# Mutating a minibinder against a HutD domain protein

The target was a HutD domain protein from Bacteriovorax sp. BSW11_IV.

Target sequence: MPWKNGGGTTREIFRYPETGEWNFRISIAQVNQSGPFSIFNGFMRHLLLLTGKGMVLHSETGDYIMDTPLVPYTFSGEISIDAELISGPNTDFNVFWNQALYECSIEVIDNPIEKNIVLGASEFCYIYTVADDQCLCLNDIAQEIEIKANSIFIHLKTIS

Starting binder sequence: MESKYRILREIERGGRYTLYIYDKRTRRPVITLHQLSDPTLEEAEAMYFELERLERALEERES

The two are predicted to dock like this:
């Protein structure tokens, strides 16, 4: 979906709830121009570079230099960010979650592994494999999962 | 002994291809695999084989 300012596009991988105001969202953005990020009050985010030379994220508390693919940055969606592209367009991987409702962690899997994943009914796992452009979603299971190289592992747990 | 799981397919708007391992008891998916770009026939077949392996492993772990 194109942004209104023409600076990029967003492709949504997953959202919850499916309709209305979401509280958890996974997306891939193409960022074509330097500019401000939107503010997401009440949310935390994970952000990773997927392709391109990267960007510098300027904030009130300092800069994040995002120039290496698959290195996660975690910060509040409430902070003001102005993105400066280093050289040309980028794609990045985004996870947003309502911090009052969920705990969310991220791990990058560099090499293939078999991982024993055990999830209750209030826990979810999302595994995005970059090379395949595939997302595996898991809930309420105990299963050994073969995870390919260069995958992004996300664990989401509802705060009870 | 009947399988507790079933694999279902869905082709979404915009060409997203989705396979589910569906738990017959709860009537909900426990494993979902999304291909976010249109798969070739070979890619779709590989996804299905992968889910069959996962379904078999689920059944073995519960038996």
């Amino acid at each position: 979906m194109p942004w209104k300012n023409g600076g990029g596009t967003t492709r949504e991988i997953f959202r919850y709830p499916e309709t209305g105001e979401w509280n958890f969202r996974i997306s891939i953005a193409q960022v074509n121009q330097s500019g401000p990020f939107s503010i997401f009050n009440g949310f935390m985010r994970h952000l990773l570079l997927l392709t391109g030379k990267g960007m510098v994220l300027h904030s009130e508390t300092g800069d994040y230099i995002m120039d290496t693919p698959l290195v996660p940055y975690t910060f509040s969606g409430e902070i003001s960010i102005d993105a400066e592209l280093i050289s040309g367009p980028n794609t990045d991987f985004n996870v947003f979650w309502n911090q009052a409702l969920y705990e969310c962690s991220i791990e990058v899997i560099d090499n293939p592994i078999e991982k024993n994943i055990v999830l209750g009914a209030s826990e979810f796992c999302y595994i995005y494999t970059v090379a395949d452009d595939q997302c595996l979603c898991l809930n309420d299971i105990a299963q050994e999962i073969e995870i390919k190289a260069n995958s992004i592992f996300i664990h989401l747990k509802t705060i009870s | 002994m009947e399988s507790k799981y079933r694999i279902l397919r869905e082709i979404e708007r915009g060409g997203r291809y989705t396979l589910y391992i569906y738990d017959k008891r709860t009537r909900r998916p426990v494993i979902t695999l999304h291909q976010l770009s249109d798969p070739t026939l070979e890619e779709a077949e590989a996804m299905y084989f992968e889910l069959e392996r996962l379904e078999r492993a689920l059944e073995e772990r519960e038996s």

Every structure and outcome here was predicted computationally, and none was tested by experiment.

## Arg16Tyr + Ser37Ile

This mutant underperformed the starting binder, our first baseline, in silico. The binder's loop residue 16 kept its hydrogen bond to the target's Glu12 backbone but left Ile13. Binder Ile37 pressed against target Asp133, perhaps an awkward partner for a nonpolar side chain, and binder Gln35 lost its bond to target Asp132. Despite new contacts with target Phe14, neither mutation was kept.

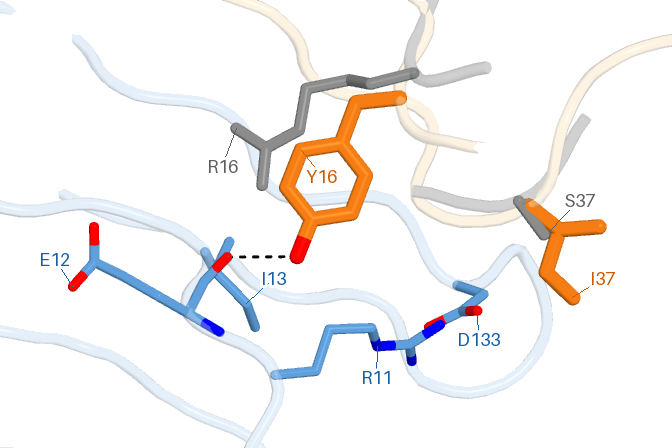
Arg16Tyr + Ser37Ile beside target Glu12, Ile13 and Asp133, with old side chains gray, new ones orange and target residues blue. The close-ups each come from a single predicted structure, whose polar contacts are dashed; some don't hold up in repeat predictions, and the text doesn't count them.

## Leu36Val + Met47Phe + Leu58Tyr

The modelled interface deteriorated sharply, leaving no reliable pose. The binder's loop residue Leu36 had nestled against target Ile13, Tyr128 and Asp133, which a shorter valine might struggle to reach. The two new aromatics on the binder's helix, where the old residues faced target Gln134 and Gln143, could also have been responsible.

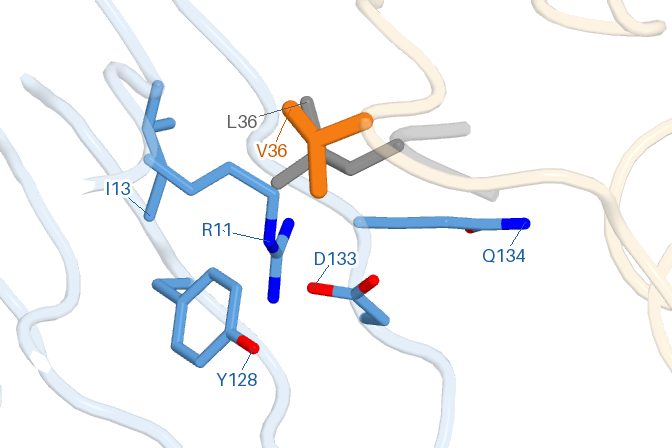
Leu36Val with target Ile13, Tyr128 and Asp133.

## Thr32Ile + Leu54Met

This pair outperformed the baseline in silico and replaced it. On the binder's third strand, Ile32 preserved the backbone pairing with target Cys137 and added packing against Phe14, plausibly because a nonpolar side chain suits an aromatic ring. Helix residue Met54 only brushed the target, though the mutations were not tested separately.

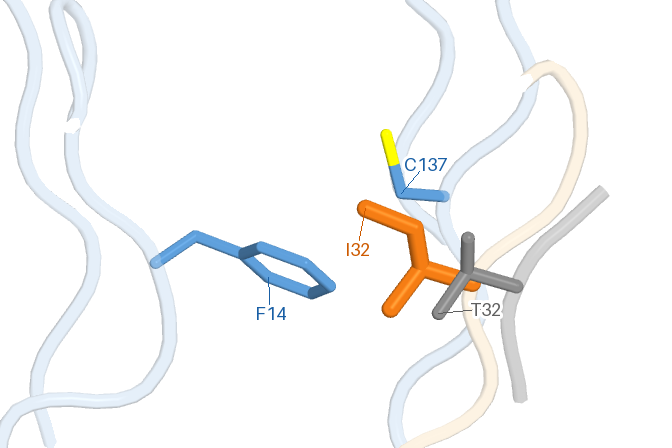
Thr32Ile with target Phe14 and Cys137.

## Ser37Tyr + Arg61Val

Here the mutant fell far short in silico and could not be placed with confidence. In the baseline, binder Ser37 hydrogen-bonded to target Asp133, and binder Arg61 reached from the helix to the backbone of target Ala142. Tyrosine may have been too bulky, and valine has no side-chain donor.

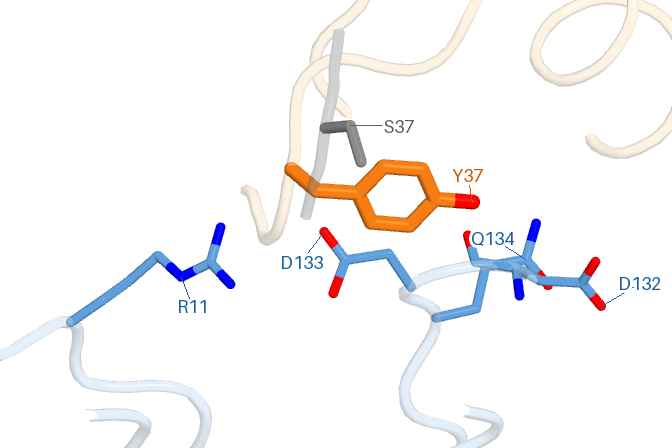
Ser37Tyr laid onto the earlier pose, near target Asp132 and Asp133.

## His34Asn + Leu36Phe

The modelled interface deteriorated badly, with no dependable pose. The binder's strand residue His34 had rested on target Ile13 and Phe14, and asparagine offers less surface for that. Phenylalanine may meanwhile have overfilled the space that binder Leu36 occupied among target Arg11, Ile13 and Tyr128.

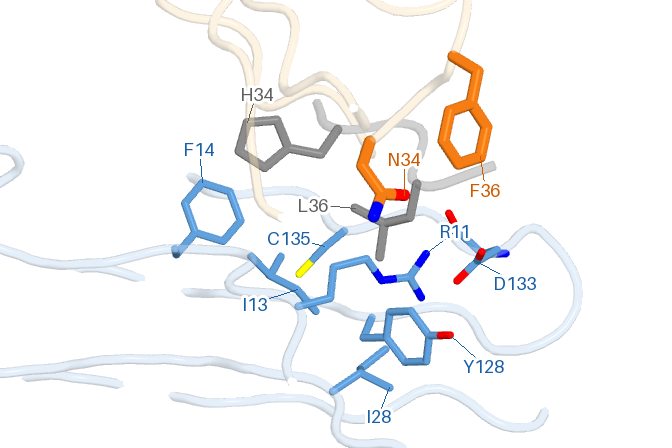
His34Asn + Leu36Phe laid onto the earlier pose, with target Ile13, Phe14 and Tyr128.

## Ile31Ser + Leu33His

This mutant underperformed heavily in silico, and its placement was uncertain. Binder Ile31 and Leu33, on the same face of the pairing strand, had covered target Leu138 and Leu136. Polar replacements probably matched those leucines poorly.

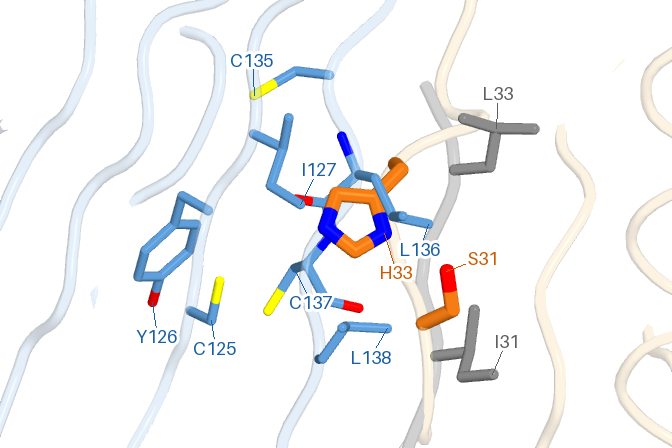
Ile31Ser + Leu33His laid onto the earlier pose, with target Leu136 and Leu138.

## Arg16Pro + Gln35Lys

The modelled interface improved, making this the new baseline. Binder Pro16 gave up the bond to target Glu12, which therefore seemed dispensable. On the strand, Lys35 lost glutamine's hydrogen bond to target Gln134 but still lay against it and bonded to the Asp132 backbone. Its positive charge may have suited this acidic stretch. Binder Ser37, Met47 and Met54 also gained contacts, so the credit was hard to assign.

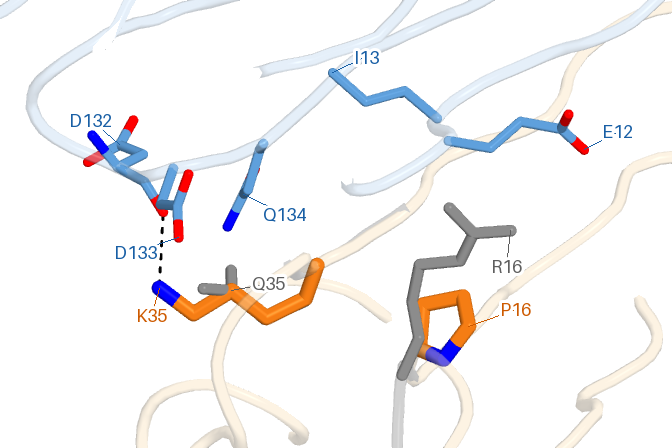
Arg16Pro + Gln35Lys with target Glu12, Asp132 and Gln134.

## Arg28His + Leu33Val + Lys35Thr

A steep deterioration of the modelled interface followed, and no convincing pose emerged. Binder Arg28 had lacked a steady partner, so suspicion fell on the other two strand positions. Shorter side chains there might no longer have reached target Leu136 and Asp132.

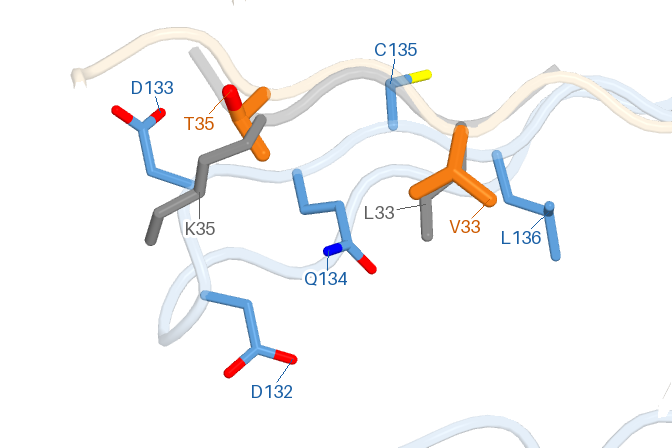
Leu33Val + Lys35Thr with target Asp132, Gln134 and Leu136.

## Thr26Lys + Arg28Lys + Glu55Lys

In silico, this mutant outperformed the baseline, and all three mutations were carried forward. None of these binder positions had held a steady target contact before. Now Lys26 in the loop and Lys28 on the strand both formed salt bridges with target Asp140, while Lys28 also hydrogen-bonded to Asn139. Charge pairing was the likely benefit, although arginine is positive too, so geometry presumably mattered. Helix residue Lys55 found no lasting partner.

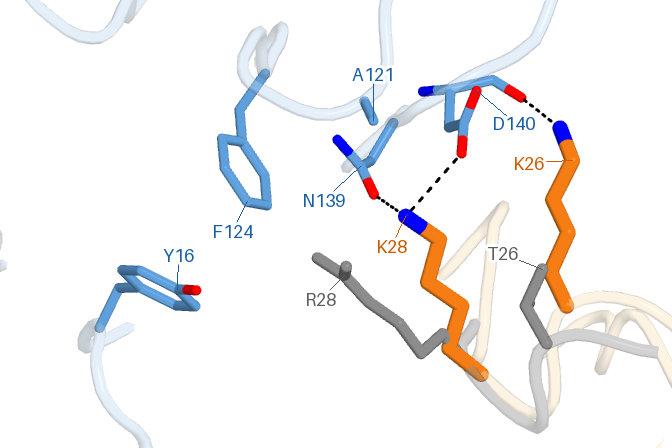
Thr26Lys + Arg28Lys with target Asn139 and Asp140.

## Tyr5Phe + Glu50Arg

The modelled interface was essentially unchanged, and the baseline stayed. Binder position 5, on the first strand, had no stable target contact with either residue. Helix residue Arg50 merely grazed target Gln134, Leu136 and Glu146, apparently too lightly for the charge reversal to help.

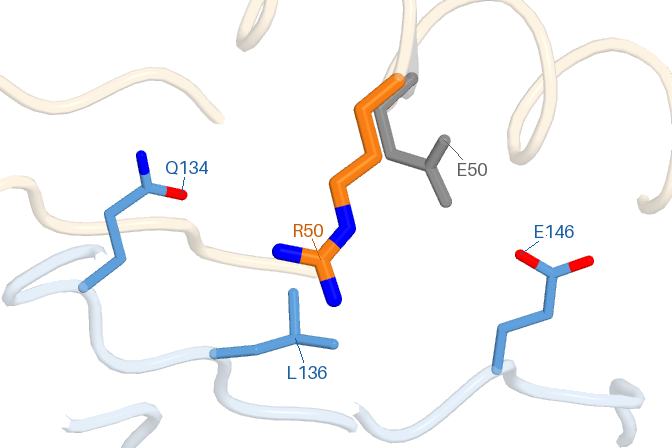
Glu50Arg near target Gln134, Leu136 and Glu146.

## Val30His + Leu33Tyr

This pair underperformed by a wide margin in silico, despite new hydrogen bonds from the binder's strand: His30 to the backbone of target Asn139 and Asp140, and Tyr33 to target Gln134. Position 30 lost valine's nonpolar contact with target Ile141, and binder Lys26 and Lys28 no longer lay snugly against target Asp140. Histidine may have crowded them.

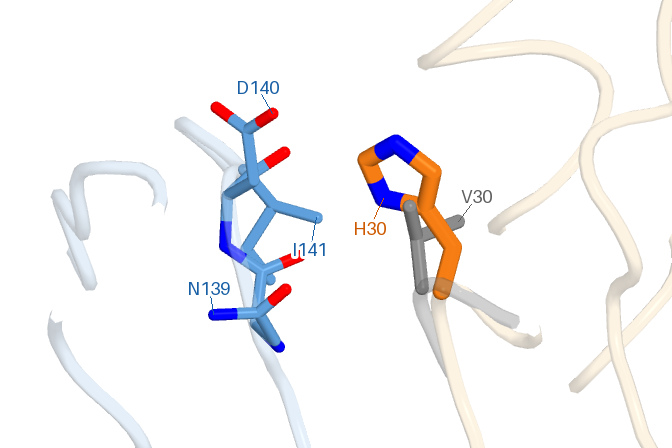
Val30His with target Asn139, Asp140 and Ile141.

## Leu33Lys + His34Phe + Arg61Ile

The modelled interface deteriorated severely, and no trustworthy pose remained. Lysine put a charge where the binder's leucine had met target Leu136. Phenylalanine and isoleucine lack the side-chain donors that could bond to the backbone of target Ile13 and Ala142, as the old residues had. Any of these might have been costly.

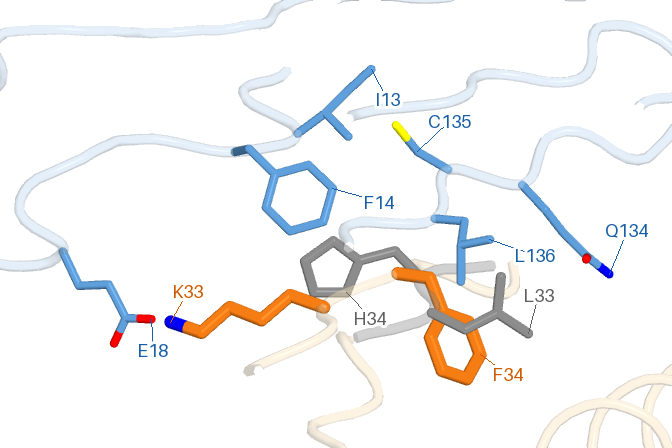
Leu33Lys + His34Phe laid onto the earlier pose, with target Ile13, Phe14 and Leu136.

## Ala57Val + Leu58Phe

These helix mutations underperformed in silico. Binder Val57 settled against target Gln143, and Phe58 kept leucine's partners, target Ile141 and Gln143. Binder Met54, however, came off target Leu136, suggesting that the added bulk disturbed the helix's fit.

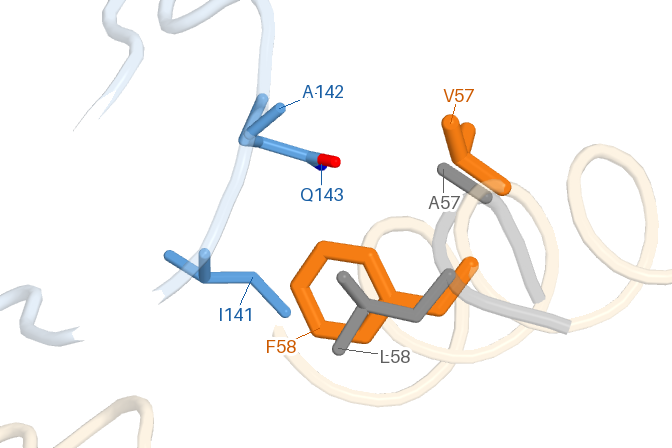
Ala57Val + Leu58Phe with target Ile141 and Gln143.

## Lys26Ile + Met47Val

The modelled interface deteriorated greatly. Binder Ile26 could form no salt bridge and hardly reached target Asp140. On the helix, the shorter Val47 drew back from target Gln134, and Met54 lost its packing against target Gln143 and Ile145. Both regions appeared to loosen.

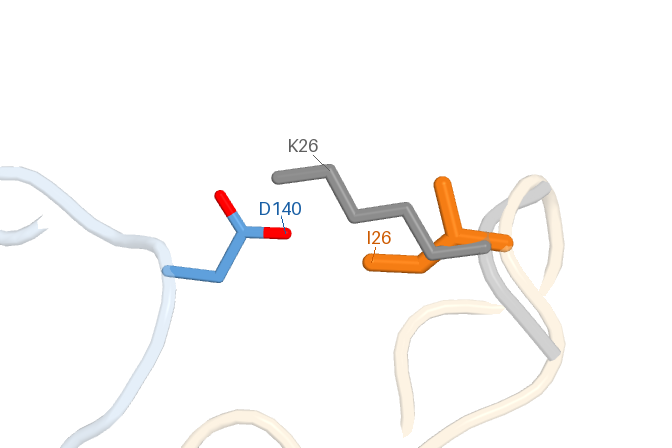
Lys26Ile beside target Asp140.

## Lys35Ile + Leu58Phe

This mutant markedly underperformed in silico. Binder Ile35 still touched target Gln134 but had neither lysine's charge nor its bond to the Asp132 backbone, a plausible cost. With Phe58 against target Ile141 and Gln143, binder Met54 again lost target Leu136.

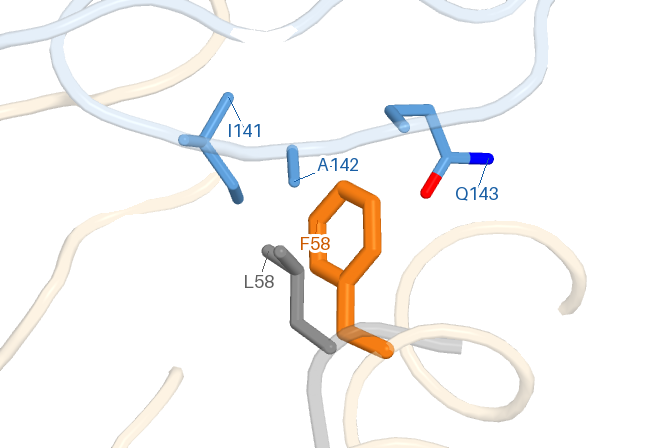
Leu58Phe with target Ile141, Ala142 and Gln143.

## Lys28Trp + Met54Tyr

With these two aromatics, the modelled interface deteriorated. Binder Trp28 lost the salt bridge to target Asp140 and the hydrogen bond to Asn139. Binder Tyr54 kept packing against target Gln143 and Ile145 but missed Leu136, perhaps because a rigid ring adapts less readily than methionine.

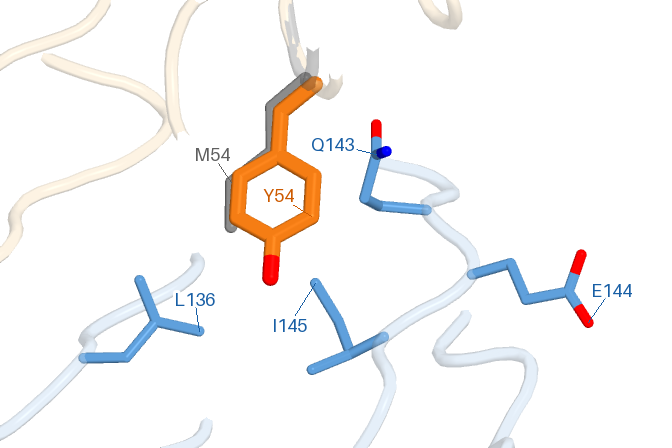
Met54Tyr with target Leu136, Gln143 and Ile145.

## Ile31Val + Leu33Tyr + Leu58Gln

The mutant underperformed drastically in silico, and the binder shifted position. Its Val31 and Gln58 made no steady target contacts, abandoning Leu138, Ile141 and Gln143. Binder Tyr33 traded packing on target Leu136 for a hydrogen bond to Gln134, which apparently could not make up for the lost nonpolar contact.

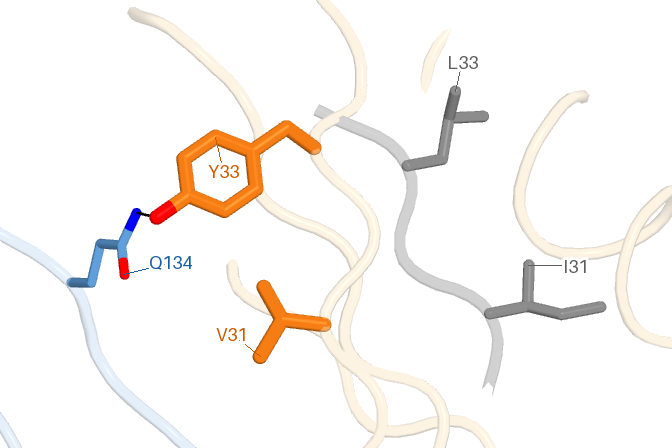
Ile31Val + Leu33Tyr near target Gln134, with the old binder laid onto the new pose.

## Lys26Leu + Leu58Phe

The modelled interface deteriorated here as well. Binder Leu26 lay against target Asp140 without lysine's salt bridge or hydrogen bond. Binder Met54 lost target Leu136, as in every mutant carrying Phe58, which implicated the ring, although that mutation was never tried alone.

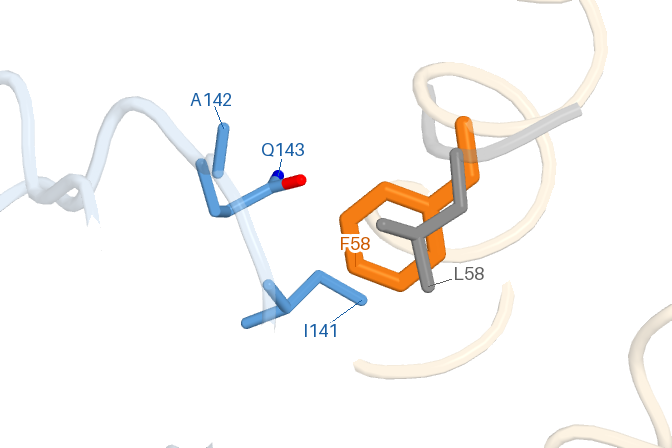
Leu58Phe beside target Ile141 and Gln143.

## What the predictions favor

The best design combined Thr32Ile + Leu54Met, Arg16Pro + Gln35Lys and Thr26Lys + Arg28Lys + Glu55Lys. It far outperformed the starting binder in silico, with a confidently predicted interface.

Final binder sequence: MESKYRILREIERGGPYTLYIYDKRKRKPVIILHKLSDPTLEEAEAMYFELERMKRALEERES

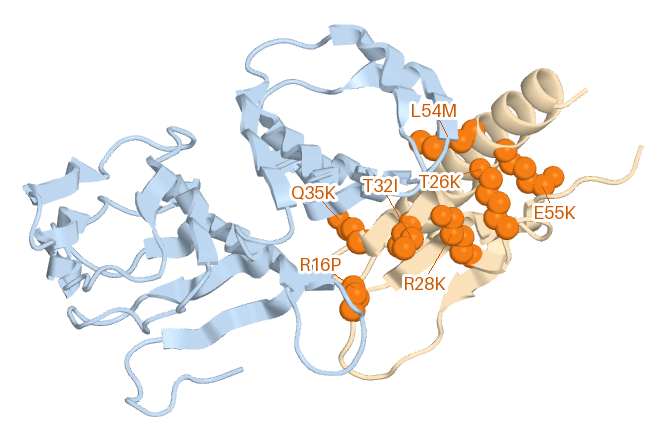
The final complex, with the target pale blue, the binder pale orange and side chains that differ from the start as orange spheres.

The predictions favored a binder strand and its following loop paired with the target's backbone at Asp133, Cys135, Cys137 and Asn139. Aliphatic side chains suited this stretch: binder Val30 on target Ile141, Ile31 on Leu138, Ile32 on Phe14, Leu33 on Leu136, and Leu36 between Ile13 and Tyr128. Binder His34 supplied both a ring and a hydrogen bond beside target Ile13 and Phe14.

At the ends, the models preferred polar partners: binder Lys26 and Lys28 for target Asp140, Lys35 near Asp132, and a small Ser37 for Asp133. Along the binder's helix, they favored flexible Met47 and Met54 at target Gln134 and Leu136, Leu58 against Ile141 and Gln143, and Arg61 reaching Ala142.

Because the mutations came in groups, the warnings are inferences. The predictions argued against polar or shorter residues at the nonpolar strand positions, against resizing Leu36, against aromatics at binder positions 54 and 58, and against replacing the lysines that faced the target's aspartates.